Nanobody substitutions against RNA polymerase subunit H

The starting design is a nanobody (VHH) modelled against DNA-directed RNA polymerase subunit H from Candidatus Micrarchaeota.

Target sequence: MTPADFHTSHFLVPKHEILAKSKHEEILTSLGVDAQKLPKIKLQDPQVKFLGAKDGDIVKITRKDPTKENIYYRLVVK

Starting design: QVQLVESGGGSVQAGGSLRLSCAASGRTFSIAVYAWFRQAPGKERENVAVIRWEDDTTYYAESVKGRFTISRDNAKNTVYLQMNSLKPEDTAVYYCAAIAKTDDGSYSYGGYNYWGQGTQVTVSS

The two are predicted to dock like this:
């Protein structure tokens, strides 16, 4: 991946946030699932690798549109 | 609240090596991630390497993988970039940058709010 390719990708993607480990239980309990039941995001994904993400992190993804914020959680794998 | 100061830049022939340093001061306890960025003339700033403070997890841009190594010295609050096998295309201003954790301990790419002044690296063929 070239720097220009990454920059273009970064320009158009939703906010990705690495959650503190102390928040994992709270989030999983609120969702009613084990971590392994979360949808996955790969460690190599540019949106998490430049944050120093590692296997087992939970990523909060916030997508804003003109009318609302949509929040998704993914488990970092691989 | 966090100050970052780079040093170690300079001129070197292709194939040579340089070691950049980034000294951090202030409220460094809150920093989750340090990174090196670079910007060549006429190009956009690009992430080069990342180190996660809590456990030294690292990432490198593909263009520098195997040649550059990011590391740290906890006692000195200093981050390093060892640059080996330098090429003319590595010529750029190199910036140290950092992400502070929010109050809940989380962090995101938009949190790169602390930047050094930059240090010039010039690689001649």
């Amino acid at each position: 991946m070239t720097p220009a390719d990454f920059h273009t990708s970064h320009f158009l993607v939703p906010k990705h946030e690495i959650l503190a480990k102390s928040k994992h239980e709270e989030i999983l309990t609120s969702l009613g699932v084990d971590a392994q039941k979360l949808p996955k995001i790969k460690l190599q994904d540019p949106q998490v690798k430049f944050l120093g993400a590692k296997d087992g992190d939970i990523v909060k993804i916030t997508r804003k549109d003109p009318t609302k914020e949509n929040i998704y959680y993914r488990l970092v794998v691989k | 609240q966090v100050q970052l100061v780079e040093s170690g830049g300079g001129s070197v022939q292709a194939g040579g090596s340089l070691r950049l340093s980034c000294a951090a001061s202030g409220r460094t306890f809150s920093i989750a991630v340090y990174a090196w960025f670079r910007q060549a003339p006429g190009k956009e700033r690009e992430n080069v390497a990342v180190i996660r403070w809590e456990d030294d997890t690292t990432y490198y841009a593909e263009s520098v993988k195997g040649r550059f190594t990011i590391s740290r010295d906890n006692a000195k609050n200093t981050v390093y970039l060892q640059m080996n096998s330098l090429k003319p295309e590595d010529t750029a201003v190199y910036y140290c940058a950092a992400i502070a954790k929010t109050d809940d301990g989380s962090y995101s790419y938009g949190g790169y709010n602390y930047w050094g002044q930059g240090t010039q690296v010039t690689v001649s063929s």

Numbering runs sequentially along each chain, without an antibody scheme. Every structure and binding effect here is computed, not measured.

The binder's CDR3 loop lies along the target's Lys15 to Ala20, largely a strand, and reaches the helical residues Phe50 and Leu51. Its CDR2 loop covers the target's Lys49, Phe50, Gly52, Lys54 and Asp57. Each candidate is made from the running best and compared with it.

1. Q: Binder Ser106 contacts target Glu17 and Leu19 and hydrogen-bonds to the Ala20 backbone. What does S106V do to the interaction?

A: It is predicted to loosen it greatly, and no reliable pose emerges. Valine lacks the hydroxyl that probably secures this part of CDR3.

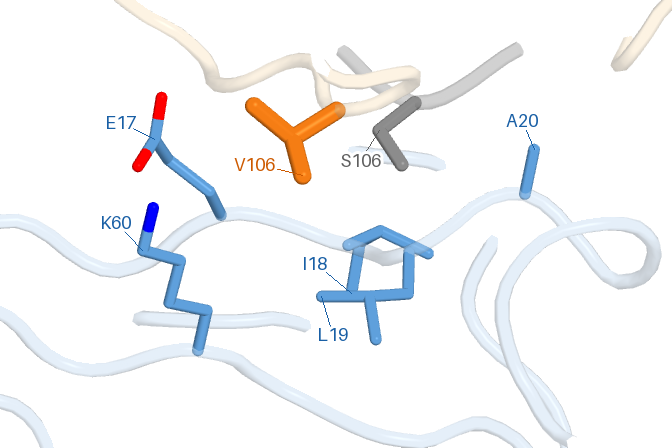
S106V near target Glu17, Leu19 and Ala20, with the old side chain gray, the new one orange and target residues blue. Dashes in these pictures mark polar contacts in a single prediction; the text follows the consensus of the predictions, so the two can differ.

2. Q: Binder Arg52 hydrogen-bonds to the target's Gly52 backbone and pairs with Asp57, close to the like-charged Lys54. Would binding be better or worse after R52I?

A: Far worse in the model, with no dependable placement. Isoleucine can supply neither polar link, which likely explains the loss.

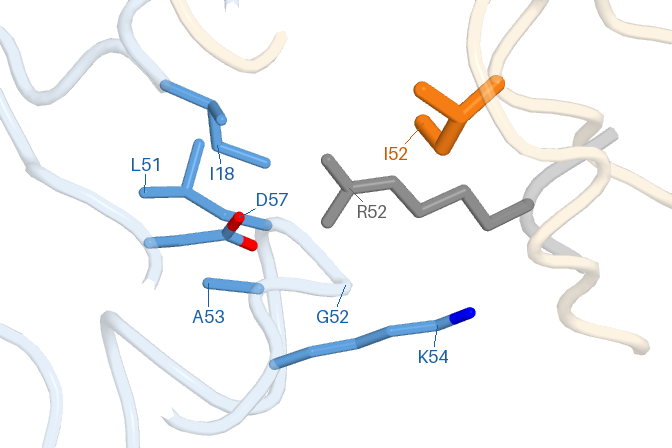
R52I near target Gly52, Lys54 and Asp57.

3. Q: Binder Arg52 links to target Gly52 and Asp57, while binder Tyr109 rests on target Phe50 and Leu51. Does R52P/Y109V attach better?

A: No, it is predicted to attach much less well, and its pose is uncertain. Losing arginine could suffice, so this says little about valine.

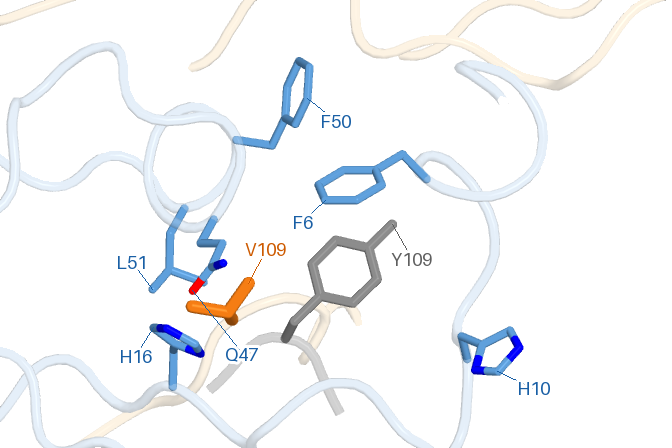
Y109V near target Phe50 and Leu51.

4. Q: Binder Tyr107 packs against target Ile18 and Leu51 and hydrogen-bonds to both backbones; binder Tyr109 meets target Phe50 and Leu51. Is Y107M/Y109W binding stronger or weaker?

A: Much weaker, by prediction, without a trustworthy pose. Methionine removes a hydroxyl and tryptophan adds bulk, and either could be responsible.

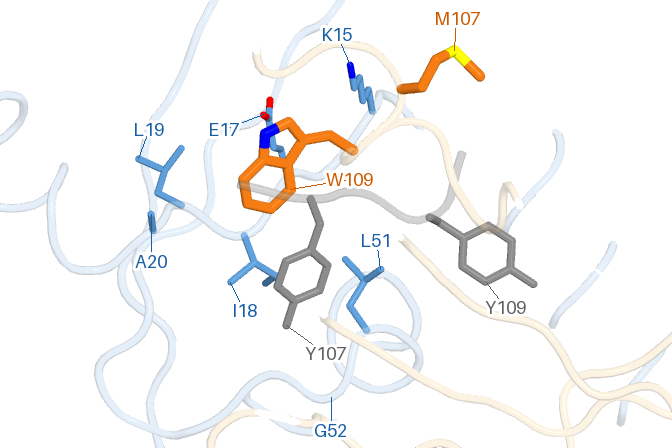
Y107M/Y109W laid onto the earlier design's pose, near target Ile18 and Leu51.

5. Q: Binder Tyr109 leans on target Phe50 and Leu51. Say what Y109S does to the interaction.

A: It tightens the modelled interaction and becomes the running best. Ser109 still touches target Leu51 and adds hydrogen bonds to the His16 backbone, one from its own backbone. The smaller side chain probably lets CDR3 settle against the strand.

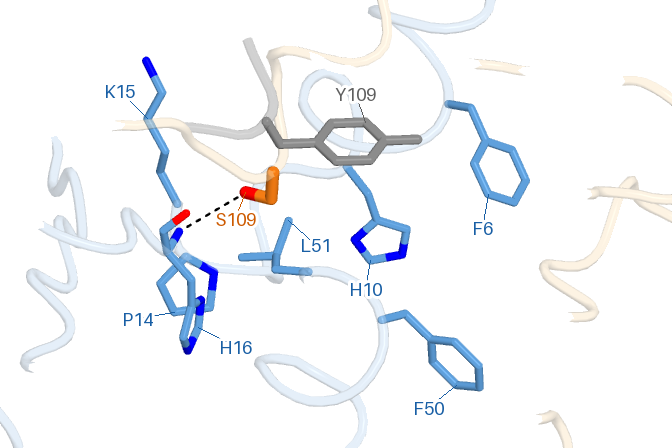
Y109S near target His16, Phe50 and Leu51.

6. Q: In CDR2, binder Val50 packs against target Phe50. Would binding be better or worse after V50G?

A: Better, the model suggests, so V50G is carried forward. Gly50 makes no lasting contact, but binder Tyr59 now packs against target Phe50 and hydrogen-bonds to its backbone, while binder Glu62 pairs with target Lys49. Removing valine seems to make room for this shift.

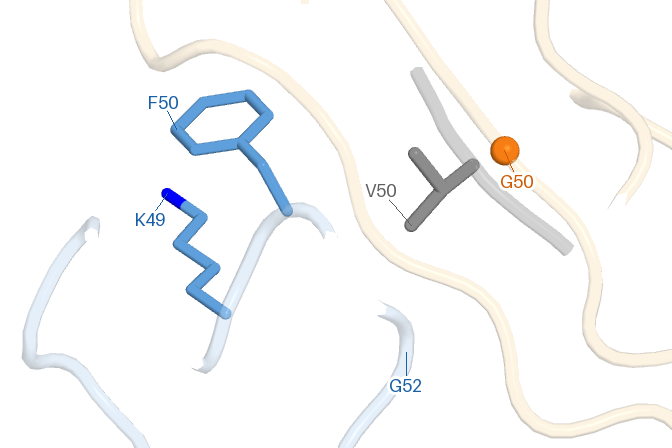
V50G near target Lys49, Phe50 and Gly52.

7. Q: Binder Ser108 lies against target Lys15 and Glu17, and binder Tyr112 grazes target Phe50. Does S108D/Y112L attach better?

A: No, predicted binding is about as before, and the running best stays. Asp108 pairs with target Lys15 but sits near the like-charged Glu17, and Leu112 finds target Phe6. Salt bridges to target Lys49 and Lys54 are lost elsewhere, so gains and losses may cancel.

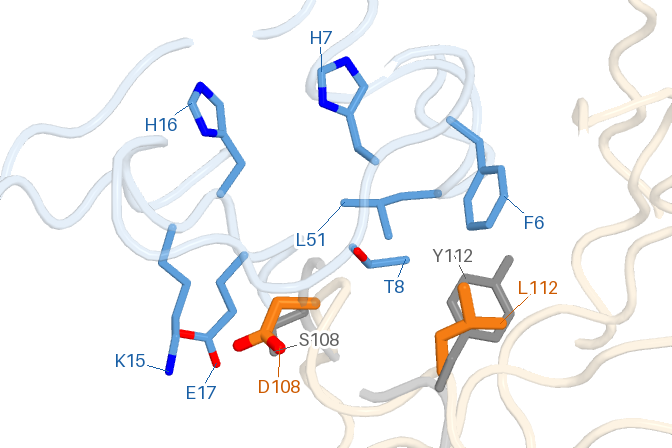
S108D/Y112L near target Phe6, Lys15 and Glu17.

8. Q: Binder Gly50 has no stable contact, and binder Ser108 touches target Lys15 and Glu17. Is G50V/S108T binding stronger or weaker?

A: Much weaker in the prediction. Thr108 keeps serine's partners, while Val50 returns to target Phe50 and binder Tyr59 loses its hold there. That reverses the earlier shift, though threonine may share the cost.

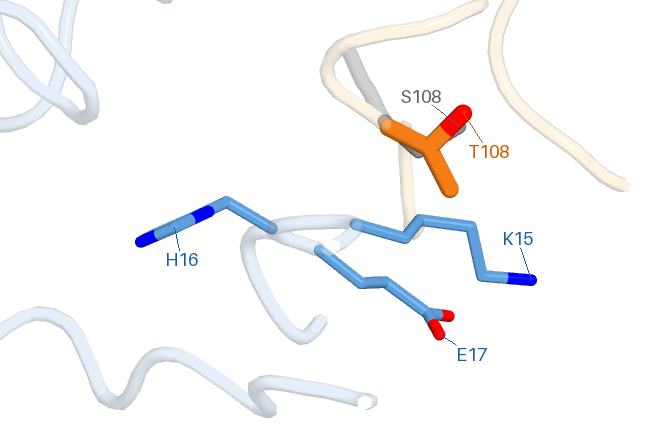
S108T near target Lys15, His16 and Glu17.

9. Q: Binder Arg52 engages target Gly52 and Asp57, and binder Ser109 bonds to the target's His16 backbone. What does R52H/S109D do to the interaction?

A: It loosens the computed interaction sharply. Asp109 keeps the bonds to target His16, but His52 only brushes target Gly52 and Lys54, without the Asp57 salt bridge. Either substitution could contribute.

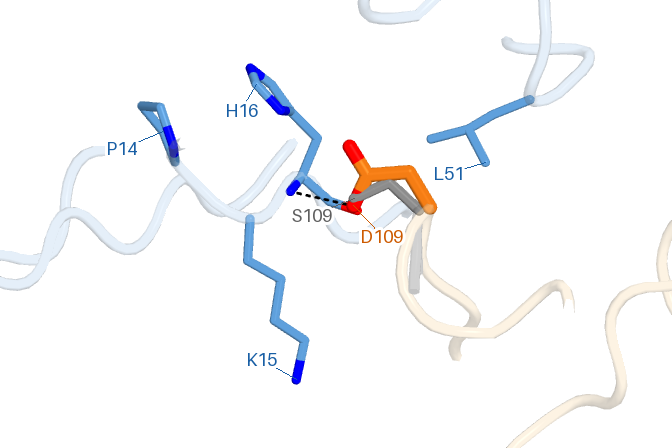
S109D near target Pro14, His16 and Leu51.

10. Q: Binder Ser108 sits against target Lys15 and Glu17. Would binding be better or worse after S108N?

A: Neither; it is expected to be similar, and serine stays. Asn108 touches the same pair, suggesting some freedom among small polar residues here.

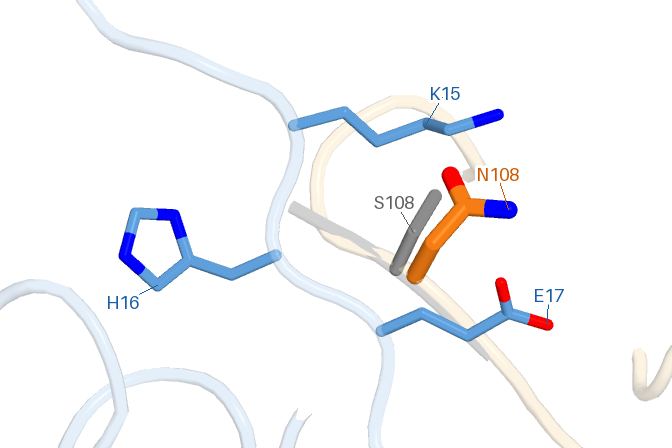
S108N near target Lys15 and Glu17.

11. Q: Binder Ser109 bonds to the target's His16 backbone, while binder Gly110 has no consistent partner. Does S109N/G110N attach better?

A: Yes, it is predicted to attach better and becomes the running best. Asn109 hydrogen-bonds to the backbones of target Pro14 and His16 and packs against Lys15, His16 and Leu51. Asn110 only skims target Lys15. The contacts point toward Asn109, but the pair does not separate their effects.

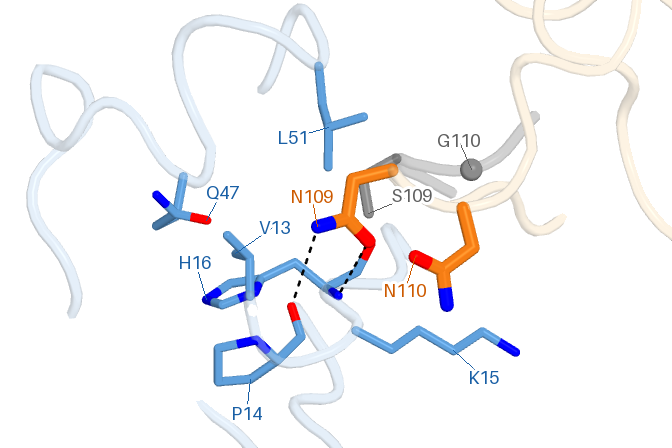
S109N/G110N near target Pro14, Lys15, His16 and Leu51.

12. Q: In CDR1, binder Val33 lightly touches target Leu51, while binder Tyr107 holds target Ile18 and Leu51. Is V33F/Y107M binding stronger or weaker?

A: Far weaker, as modelled, with no convincing pose. Both candidates containing Y107M fare badly, which casts suspicion on it, although phenylalanine could also crowd the site.

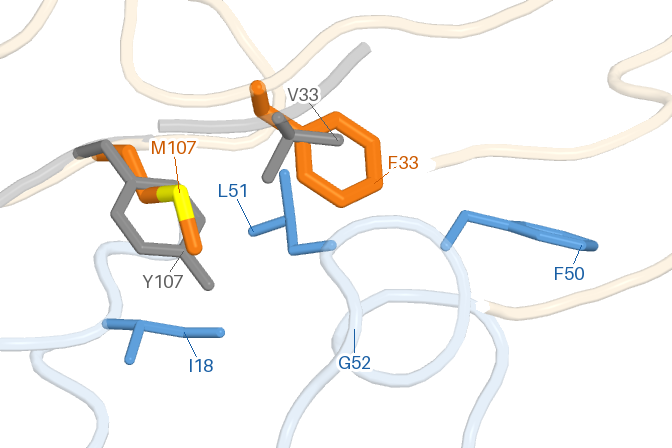
V33F/Y107M near target Ile18 and Leu51.

13. Q: Binder Ser106 still contacts target Glu17, Leu19 and the Ala20 backbone. Say what S106V does to the interaction in the current running best.

A: It again loosens the predicted interaction greatly. Val106 packs against target Glu17, Leu19 and Lys23, but the Ala20 hydrogen bond is gone. Packing apparently cannot replace it.

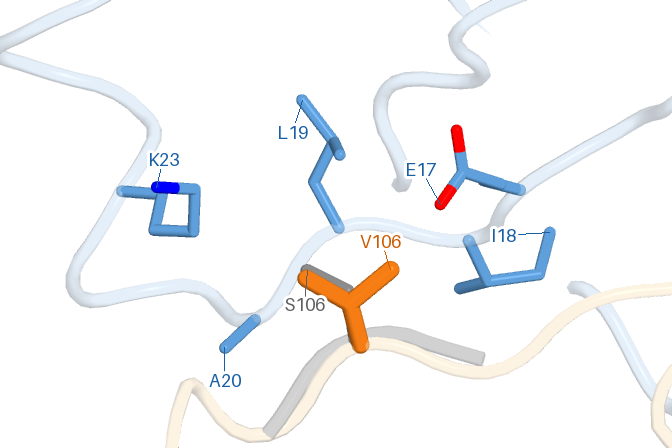
S106V near target Glu17, Leu19, Ala20 and Lys23.

14. Q: Binder Tyr59 covers target Lys49, Phe50 and Gly52 and bonds to the Phe50 backbone. Would binding be better or worse after Y59R?

A: Neither, according to the model, so tyrosine remains. Arg59 still packs against target Lys49 and Phe50 and bonds to the Ala53 backbone instead. A long side chain with a hydrogen-bond donor seems able to stand in for the ring.

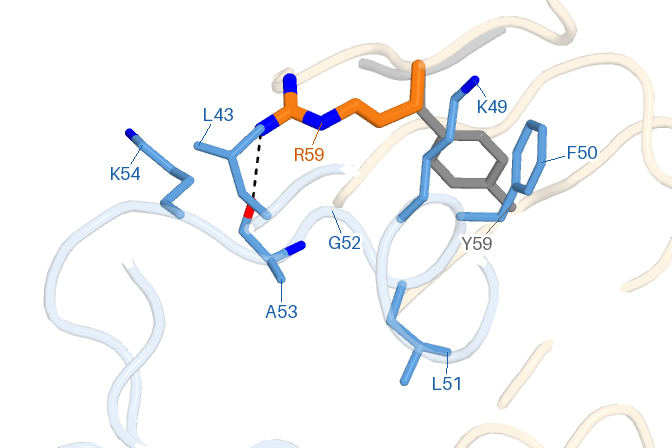
Y59R near target Lys49, Phe50 and Ala53.

15. Q: Binder Asn109 bonds to the target's Pro14 and His16 backbones and touches Lys15 and Leu51. Does N109D attach better?

A: No, it is predicted to attach far less well. Asp109 retains target His16 and Leu51 but loses Pro14 and Lys15. Unlike asparagine or serine, charged aspartate has no side-chain hydrogen to donate, so it probably suits backbone carbonyls poorly.

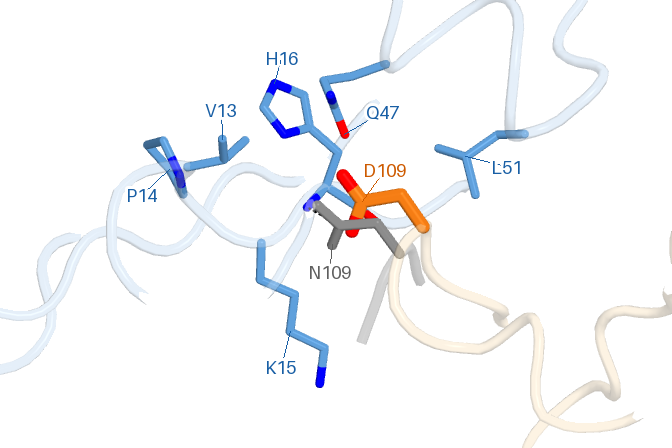
N109D near target Pro14, Lys15, His16 and Leu51.

16. Q: Binder Arg52 ties together the target's Gly52 backbone and Asp57. Is R52F binding stronger or weaker?

A: Much weaker, by computation. Phe52 makes only glancing contact with target Leu51 and Gly52. Like isoleucine, it offers no charge or hydrogen-bond donor, reinforcing the inference that these matter here.

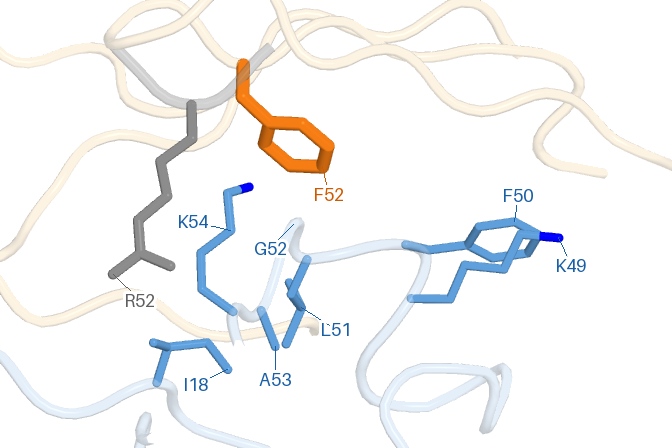
R52F near target Leu51, Gly52 and Lys54.

17. Q: Binder Asp55 forms a salt bridge with target Lys54, and binder Tyr107 packs against and bonds to target Ile18 and Leu51. What does D55Y/Y107L do to the interaction?

A: It loosens the modelled interaction severely, leaving the pose unresolved. A charge and Tyr107's ring and hydroxyl go together, so the cause remains open.

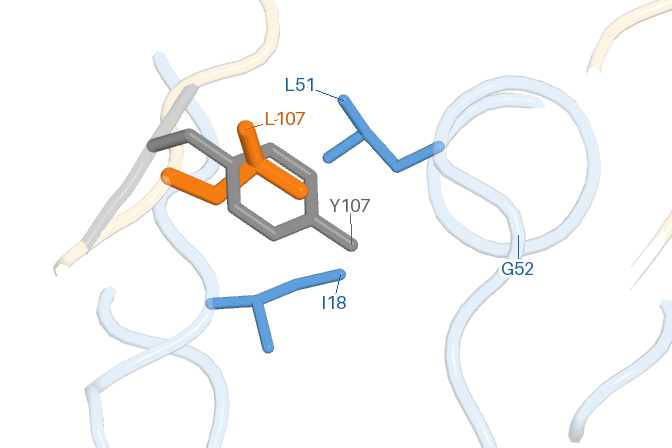
Y107L near target Ile18, Leu51 and Gly52.

18. Q: Binder Gly105 just reaches target Ala20, and binder Asn109 bonds to target Pro14 and His16. Would binding be better or worse after G105A/N109D?

A: Far worse, the prediction says, with no secure placement. N109D is already costly alone, so alanine's effect is unclear.

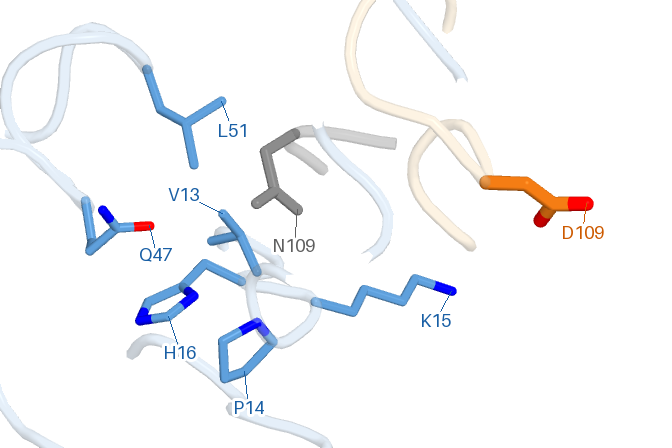
N109D laid onto the earlier design's pose, near target Pro14 and His16.

19. Q: Binder Asp55 pairs with target Lys54, and binder Asn110 grazes target Lys15. Does D55N/N110G attach better?

A: No, predicted binding is about as before, and the running best stays. Asn55 only skims target Lys54, and Gly110 has no lasting contact. Neither original side chain appears essential, perhaps partly because binder Glu54 also pairs with target Lys54.

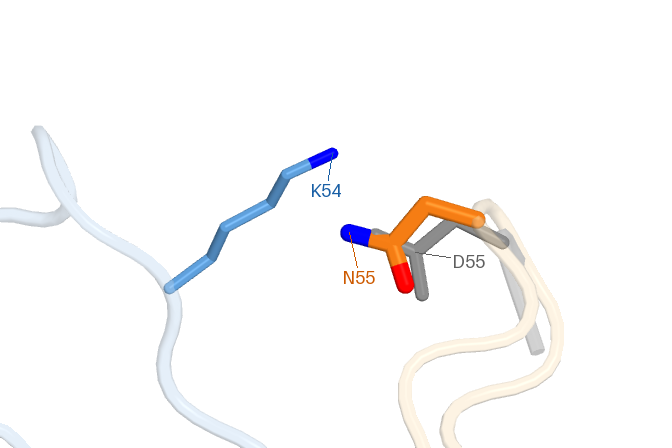
D55N beside target Lys54.

The best design overall is candidate 11, which differs from the start by V50G/Y109N/G110N. It is predicted to bind far better than the starting design, with a confidently modelled interface.

Final design: QVQLVESGGGSVQAGGSLRLSCAASGRTFSIAVYAWFRQAPGKERENVAGIRWEDDTTYYAESVKGRFTISRDNAKNTVYLQMNSLKPEDTAVYYCAAIAKTDDGSYSNNGYNYWGQGTQVTVSS

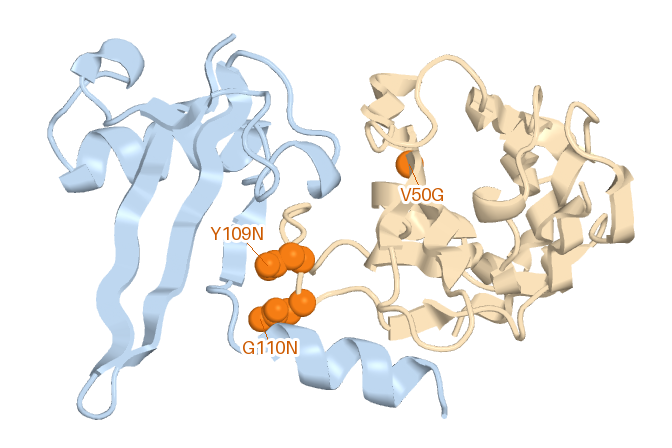
The whole final complex, with the target pale blue, the binder pale orange and side chains that differ from the start as orange spheres.

Against this target, the predictions favor a binder that hydrogen-bonds to exposed backbone. In CDR3, that means serine at 106 for target Ala20 and a compact, neutral hydrogen-bond donor at 109, such as asparagine, for target Pro14 and His16. Tyr107, spanning target Ile18 and Leu51, looks worth keeping, although it is only ever replaced alongside another residue.

In CDR2, the predictions favor arginine at 52 for target Gly52 and Asp57, and glycine at 50, which appears to let binder Tyr59 settle on target Phe50. There is more latitude at binder position 59, which accepts arginine, and at 108, which accepts asparagine; positions 55, 110 and 112 also seem flexible in paired substitutions. They disfavor hydrophobic replacements for binder Arg52 or Ser106, aspartate at 109, and a return to valine at 50 or tyrosine at 109.